# Shaping an antibody against phage regulatory protein CII

The target is phage regulatory protein CII (CP76), from Pseudomonas.

Target sequence: MEHIENAVHETVLDAGAKKLAPMIGLSHTALLQRTNPKNDDHKLTLAQFFLINLHSKDQRSLRALAAELGYELAPIQKASKATPMAALMETLRDSASTTQVAMDALADSVLTAQEKRDIETAVAKEMRSLQEFLNAIKSSAGLQQVG

Starting antibody Fv, numbered sequentially along each chain: VH: QVQLTESGPGLVAPSQSLSITCTVSGFSLTTYAVHWVRQPPGKGLEWLVVIYSNGDTDYNSALKSRLSISKDNSKSQVFLKMNSLQTDDTAMYYCARTSKSDYWGQGTTLTVSS VL: DIELTQSPATLSVTPGDSVSLSCRASQSVFGFLHWYQQKSHESPRLLIKYASTLASGIPSRFSGSGSGTDFTLSINSVETEDFGMYFCQQFLDDLWTFGGGTKLEIK

This is the structural model for those sequences.
Amino acid sequence: MEHIENAVHETVLDAGAKKLAPMIGLSHTALLQRTNPKNDDHKLTLAQFFLINLHSKDQRSLRALAAELGYELAPIQKASKATPMAALMETLRDSASTTQVAMDALADSVLTAQEKRDIETAVAKEMRSLQEFLNAIKSSAGLQQVG
Amino acid sequence: QVQLTESGPGLVAPSQSLSITCTVSGFSLTTYAVHWVRQPPGKGLEWLVVIYSNGDTDYNSALKSRLSISKDNSKSQVFLKMNSLQTDDTAMYYCARTSKSDYWGQGTTLTVSS
Amino acid sequence: DIELTQSPATLSVTPGDSVSLSCRASQSVFGFLHWYQQKSHESPRLLIKYASTLASGIPSRFSGSGSGTDFTLSINSVETEDFGMYFCQQFLDDLWTFGGGTKLEIK
Repeated sequence: MEHIENAVHETVLDAGAKKLAPMIGLSHTALLQRTNPKNDDHKLTLAQFFLINLHSKDQRSLRALAAELGYELAPIQKASKATPMAALMETLRDSASTTQVAMDALADSVLTAQEKRDIETAVAKEMRSLQEFLNAIKSSAGLQQVG
Repeated sequence: QVQLTESGPGLVAPSQSLSITCTVSGFSLTTYAVHWVRQPPGKGLEWLVVIYSNGDTDYNSALKSRLSISKDNSKSQVFLKMNSLQTDDTAMYYCARTSKSDYWGQGTTLTVSS
Repeated sequence: DIELTQSPATLSVTPGDSVSLSCRASQSVFGFLHWYQQKSHESPRLLIKYASTLASGIPSRFSGSGSGTDFTLSINSVETEDFGMYFCQQFLDDLWTFGGGTKLEIK
């Protein structure tokens, strides 16, 4: 709970409490009090939590909530601007890059903290290009093939 | 790999204006506020200004008439300007982000001397 | 404006001593207070966040306590690397203020 509450408070500070408060329907002071994790007497309603996320355009607190429950957030998928073939080619490039980085890091049987970070970065990039390829397939309204 | 890096002129004459830049990486200026803080030699820290994710600002009231802050979200840069510099504006200038991890730049020295 | 008053201004100790540094706010900042260490020619380094939470990578000999207006940074068995300046900072809102600092020096 405290991790989530800290994330909400940080969101309010980064977005600016004075600007955000009227969008939530609160005074500047009330917003700060209700997002103070050390103040048990002033609680944030579910609607206010939603409006903070909506108007700050910052999903930090929602991500913290998901993480505490053992989940990750993924945005709802948007239509891709890439063609399926272009997106597929990008996945092939990223997969080759991940393979090269992993082979180099694992070759000497010692995996440094930097090498772990390098592999993680490469894997994350490949996961993004795979998601873009999936989005491109879903967005392709005429690509129906009969096997 | 959140990083903030200040850059500025180093030496400026009195009555001139300061322009310093904070270049950030590893986070978006459309999500996080950025603050400027200064520290005169051998002295404590003085908060100057914040620019919020939405572009609104708040200033240290004692310095408000001489300060302005702006940013370019696409270039990941925050710009601090201070007018009518005097020798007591000599300080290390830091930019910082308020997250739970509290990131500061390394600072850039400004010397105001004739 | 919220003023933060740190005391003492200077604390002279021998390595191995245990010490406490005080920060007092002119009005309640609840638990929105950070403690920083600053050595010569370096940026401030976060020690304690939210009054009592140890920051990542900070040795367990450091601890923080307090809420509202009275806050304490404690160092159990001071080591030679701990000498330097210590600042408190309130972040109840985005109008930050800092304490004047406590210098921890070798006796």

Every structure and every change in binding described here comes from computation, not from experiment.

## The CDR3 loops and light CDR1

Round 1 makes the substitutions light F91→Y and light D94→E, both in CDR3, and the pair is predicted to be harmless, with no real gain. The aromatic ring at light 91 moves from target H9 to L13. The longer acid at light 94 leaves target L13 to lie along G16, A17 and K18, hydrogen bonding to the backbone of A17 and K18. These may simply be even trades, and we keep the starting design.

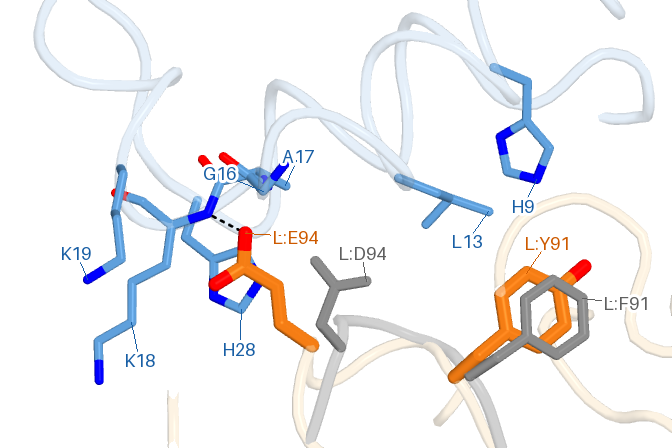
Light F91→Y and D94→E near target H9, L13 and G16 to K18, with the old binder laid onto the new pose, old side chains gray, new ones orange and target residues blue. In every panel, a dashed line is a polar contact in that particular model; the discussion ignores those that don't recur across predictions.

In round 2, heavy K100→H and light G31→N bring a predicted gain. Heavy 100, in CDR3, only grazes target E10 as either residue. At light 31, in CDR1, a glycine that brushed target K38 gives way to an amide that hydrogen bonds to N36. Elsewhere, heavy T31 settles against target R60, and light D94 bonds to the backbone of K18. The new polar contacts are a plausible explanation, though we cannot separate the substitutions. Both enter the best design so far.

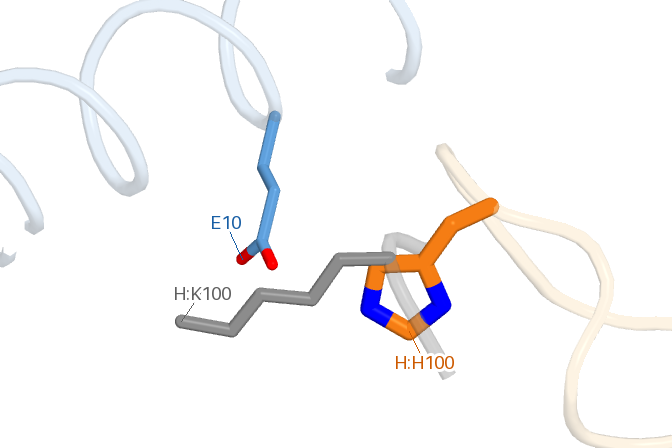
Heavy K100→H beside target E10, with the old binder laid onto the new pose.

## Heavy Y52, heavy S99 and the surrounding loops

Round 3 tries heavy T31→A with heavy Y52→N, which is expected to reduce affinity. Alanine at 31, in CDR1, keeps the backbone hydrogen bond to target R60 but no longer rests against it. The CDR2 tyrosine covers target A15, G16 and K19, whereas asparagine reaches only A15. Heavy S99 also loses target E10, and light D94 loses G16 and its bond to A17. The smaller side chains probably leave too little surface in contact, so neither stays.

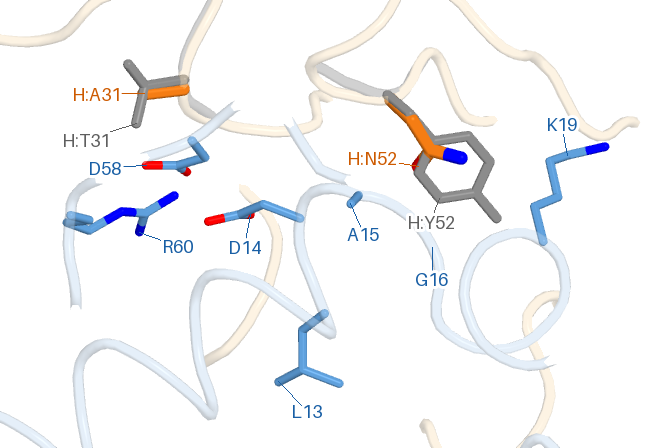
Heavy T31→A and Y52→N with target D14 to G16, K19 and R60.

Heavy Y52→W and light N31→Y, in round 4, give a large predicted loss. The complex cannot be placed reliably, so we can reason only from the old contacts. Tryptophan may be too bulky for the tyrosine's place over target A15 and G16, and a ring at light 31 may not reproduce the amide's hydrogen bond to target N36. We discard both.

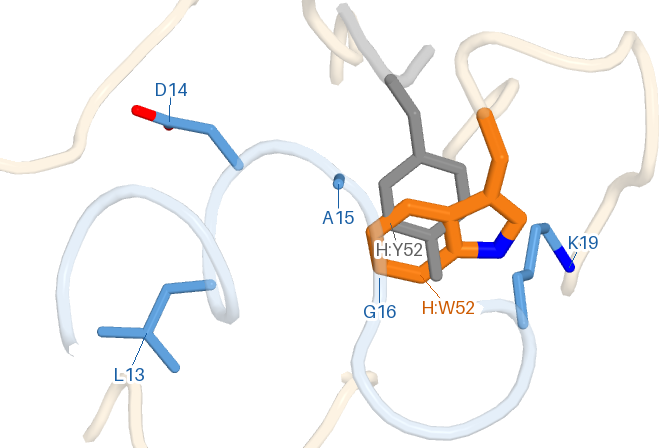
Heavy Y52→W near target A15, G16 and K19.

Round 5 combines heavy Y52→N with heavy S99→W and is predicted to be very harmful. Again there is no trustworthy pose. Besides giving up the tyrosine ring, this design puts the largest side chain where a small CDR3 serine sits against target E10. Crowding is a reasonable guess, and the pair is dropped.

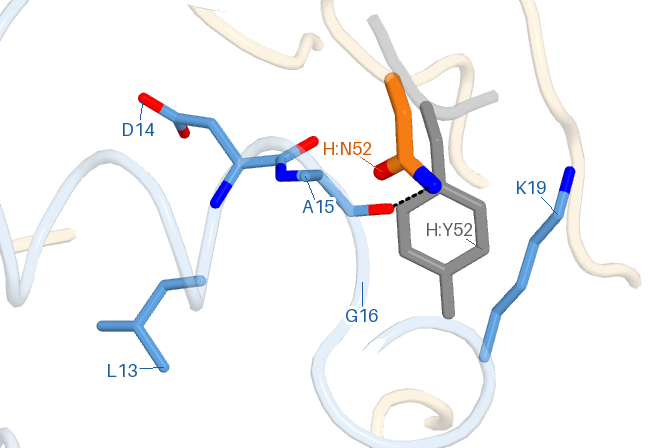
Heavy Y52→N with target L13 to G16 and K19.

For round 6 we have heavy S99→D and light F32→P, expected to reduce affinity sharply. With the new arrangement uncertain, chemistry offers only suggestions. Aspartate would bring negative charge next to target E10. Proline would remove the ring that lies against target L32 and N36, and could distort light CDR1. Neither is kept.

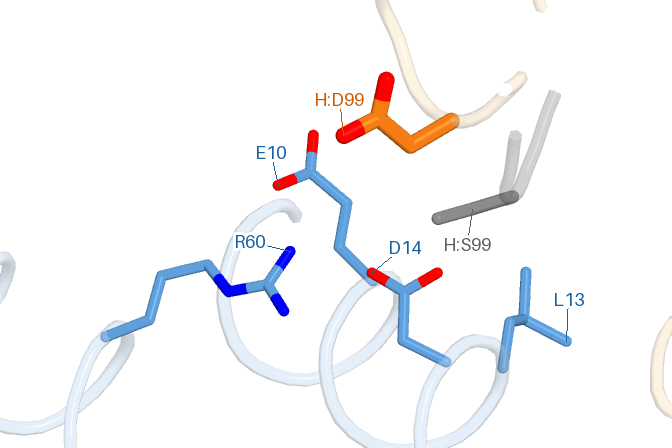
Heavy S99→D near target E10, L13, D14 and R60.

A large predicted loss follows heavy D58→K and light F30→Q in round 7. In the best design so far, heavy D58, in CDR2, forms a salt bridge with target K19, and light F30, in CDR1, leans on target T29 and Q33. No dependable pose emerges, but lysine would turn that attraction into repulsion, and glutamine lacks a broad, flat face. We set both aside.

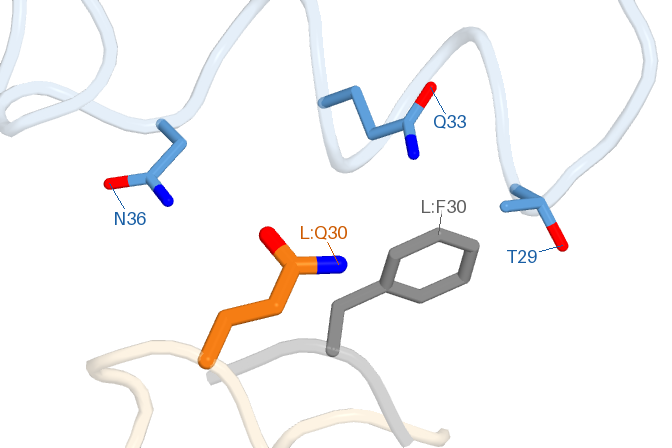
Light F30→Q beside target T29, Q33 and N36.

Round 8, with heavy Y32→W and heavy Y52→I, is also predicted to be very harmful. The CDR1 tyrosine at 32 lies against target D14 and R60, where a larger, less polar ring may fit poorly. Branched isoleucine may not cover target A15, G16 and K19 as a flat ring does. The pose is too uncertain to check either idea, and both tyrosines stay.

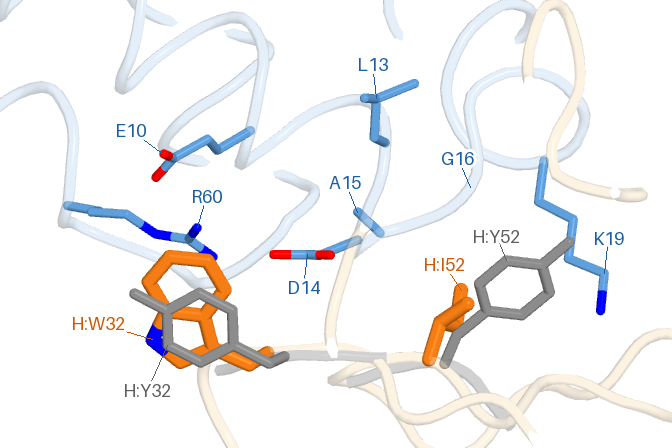
Heavy Y32→W and Y52→I with target D14 to G16, K19 and R60.

In round 9, heavy D58→Y and heavy S99→N come out as a predicted loss. The new contacts are unresolved, but tyrosine cannot form the salt bridge to target K19, and asparagine adds bulk beside target E10. We carry neither forward. Tryptophan, aspartate and asparagine at heavy 99 have all appeared in losing designs, which suggests limited room, although each came with another substitution.

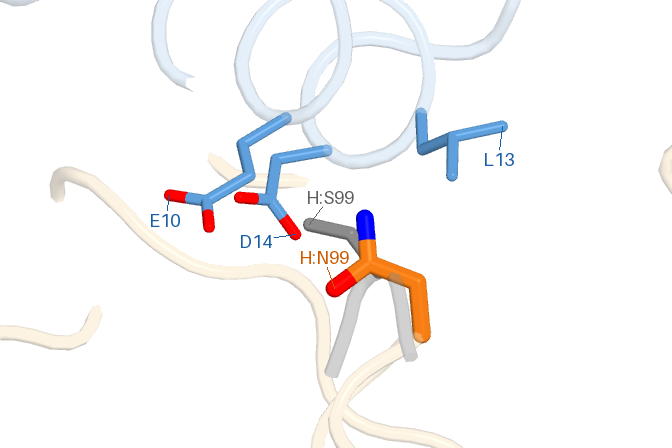
Heavy S99→N near target E10, L13 and D14.

## The light chain at target H9 and K38

Round 10 pairs light S52→D with light F91→Y, and this is expected to enhance affinity. Tyrosine keeps the phenylalanine's contact with target L13 and adds a hydrogen bond to H9, while light Y50 gives up its own bond to H9. In CDR2, where the serine had no steady partner, aspartate just reaches target K38, a favorable charge match. Light T53 now hydrogen bonds to target K38, light Y50 meets P37, and light F32 meets Q33.

The same tyrosine showed neither the H9 bond nor a gain in round 1, so any benefit seems to depend on its surroundings. Both substitutions join the best design so far.

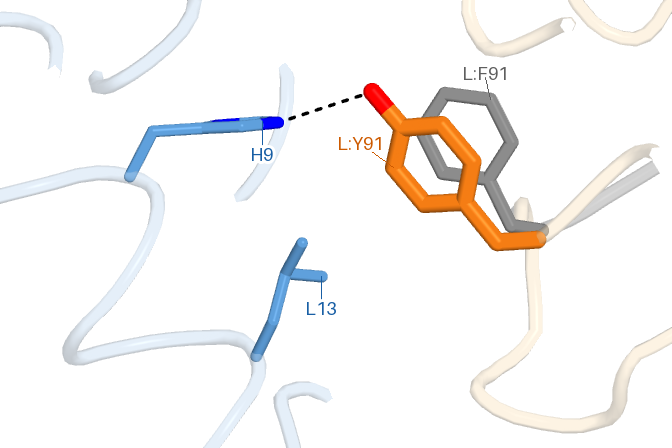
Light F91→Y with target H9 and L13.

## The heavy chain around target E10, D14 and R60

With heavy Y32→R and heavy D56→N, round 11 leaves predicted affinity about where it was. Arginine keeps the tyrosine's contacts with target D14 and R60 and adds salt bridges to E10 and D14. It also puts positive charge close to target R60, which may offset that attraction. Heavy 56, in CDR2, touches target K19 as either acid or amide. The best design so far is unchanged.

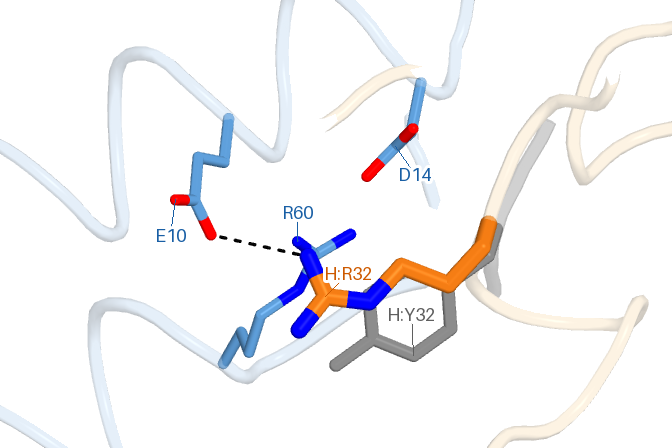
Heavy Y32→R among target E10, D14 and R60.

Round 12 tries heavy Y32→R with heavy T98→G, a combination predicted to be harmless but no better. The arginine again bridges to target E10 and D14 while sitting near R60. Heavy T98, in CDR3, hydrogen bonded to target D14 at the start but by now only skims it, as does glycine, so there may be little to lose. We adopt neither.

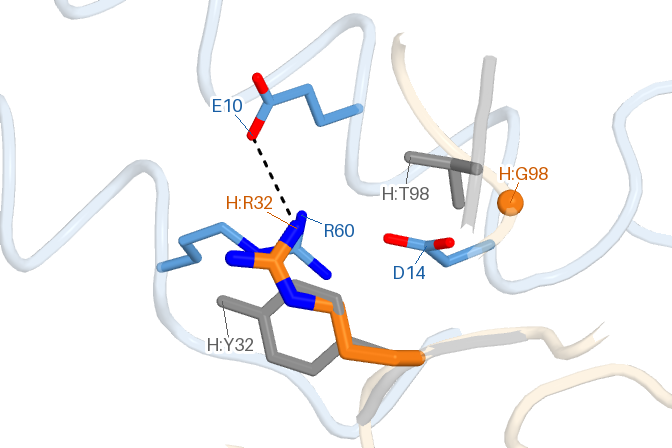
Heavy Y32→R and T98→G near target E10, D14 and R60.

Heavy H100→E and light D94→Y, in round 13, are predicted to be harmful. Glutamate gains a salt bridge to target R60 and a backbone hydrogen bond to E10, but loses the histidine's contact with H9. Tyrosine at light 94 touches only target K18, giving up G16, A17 and the bonds to the target backbone. Heavy Y52 also leaves target K19, and heavy D58 switches from K19 to K18. The lost contacts appear to outweigh the new ones, and the pair is dropped.

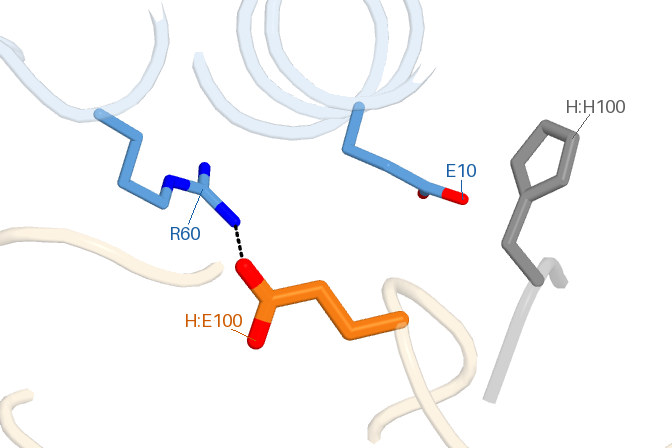
Heavy H100→E with target E10 and R60, the old binder laid onto the new pose.

Round 14 puts heavy Y32→R together with heavy N54→Q, for a predicted gain. The arginine forms its familiar salt bridges to target E10 and D14, still close to R60. At heavy 54, in CDR2, asparagine had no lasting contact. Glutamine, one carbon longer, hydrogen bonds to the backbone of target H55 and lies against S56 and K57. Since the arginine brought no gain with its earlier partners, this added reach is the likelier explanation, though glutamine is not tested alone. Both go into the best design so far.

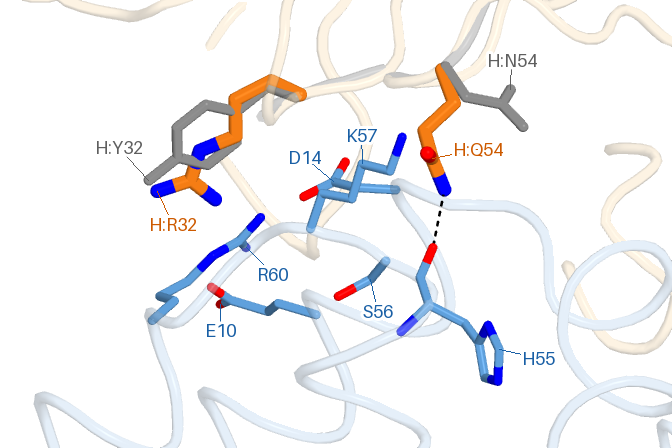
Heavy Y32→R and N54→Q with target E10, D14, H55 to K57 and R60.

In round 15, heavy Y52→N and heavy Q54→G are expected to reduce affinity. Asparagine again holds only target A15, releasing G16 and K19, and glycine loses the contacts with H55, S56 and K57. The salt bridge to target K19 passes from heavy D58 to heavy D56, and light Y91 loses its bond to target H9. Trimming CDR2 seems to cost coverage of both patches, so we keep Y52 and Q54.

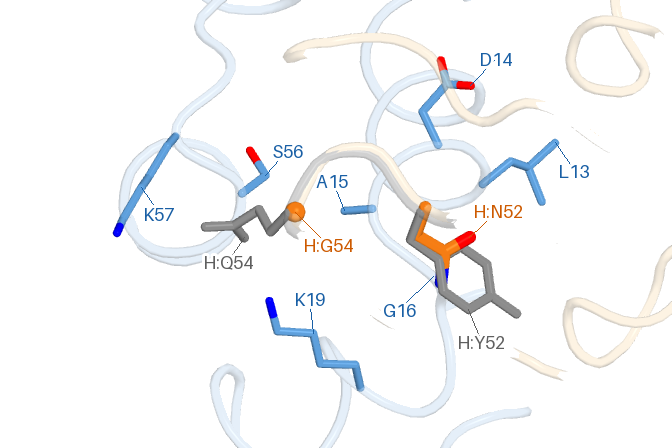
Heavy Y52→N and Q54→G near target A15, G16, K19, S56 and K57.

## The whole interface

The best design overall comes from round 14 and carries heavy Y32→R, N54→Q and K100→H with light G31→N, S52→D and F91→Y. It shows a large predicted gain over the start, and its interface is modelled with confidence.

Final sequence: VH: QVQLTESGPGLVAPSQSLSITCTVSGFSLTTRAVHWVRQPPGKGLEWLVVIYSQGDTDYNSALKSRLSISKDNSKSQVFLKMNSLQTDDTAMYYCARTSHSDYWGQGTTLTVSS VL: DIELTQSPATLSVTPGDSVSLSCRASQSVFNFLHWYQQKSHESPRLLIKYADTLASGIPSRFSGSGSGTDFTLSINSVETEDFGMYFCQQYLDDLWTFGGGTKLEIK

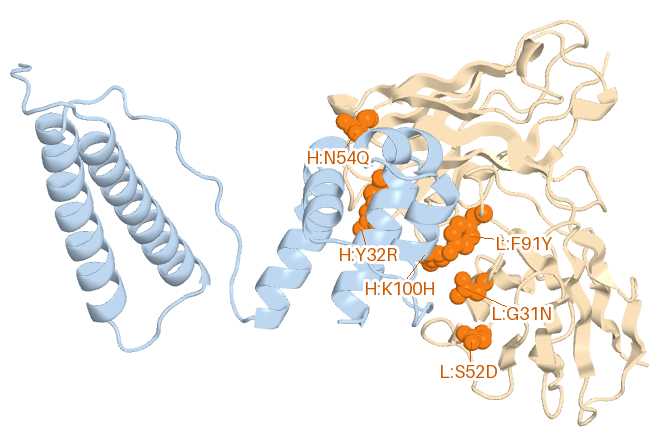
The whole final complex, with the target pale blue, the binder pale orange and side chains that differ from the start as orange spheres.

So what does this target want? Since substitutions came in pairs, the advice for any single position is an inference. On the heavy chain, the predictions favor a tyrosine at 52 over target A15, G16 and K19, an acid at 58 for K19, and a long amide at 54 reaching H55 to K57. Heavy A33 and S53 hold target D14 through hydrogen bonds involving the backbone. Heavy 32 accepts tyrosine or arginine, heavy 99 seems best left as serine, and histidine at heavy 100 rests against target H9.

On the light chain, they favor aromatic rings at 30 and 32 against the target surface from T29 to N36, an amide at 31 for N36, and tyrosine at 91 for H9 and L13. Light 94 suits an acid that bonds to the backbone of target A17 and K18, while light D52 and T53 suit the neighborhood of K38.

The predictions argue against replacing heavy Y52, enlarging heavy S99, removing or reversing the charge at heavy 58, and stripping the rings from light CDR1. They also give little reason to trade close packing and backbone hydrogen bonds for an extra salt bridge.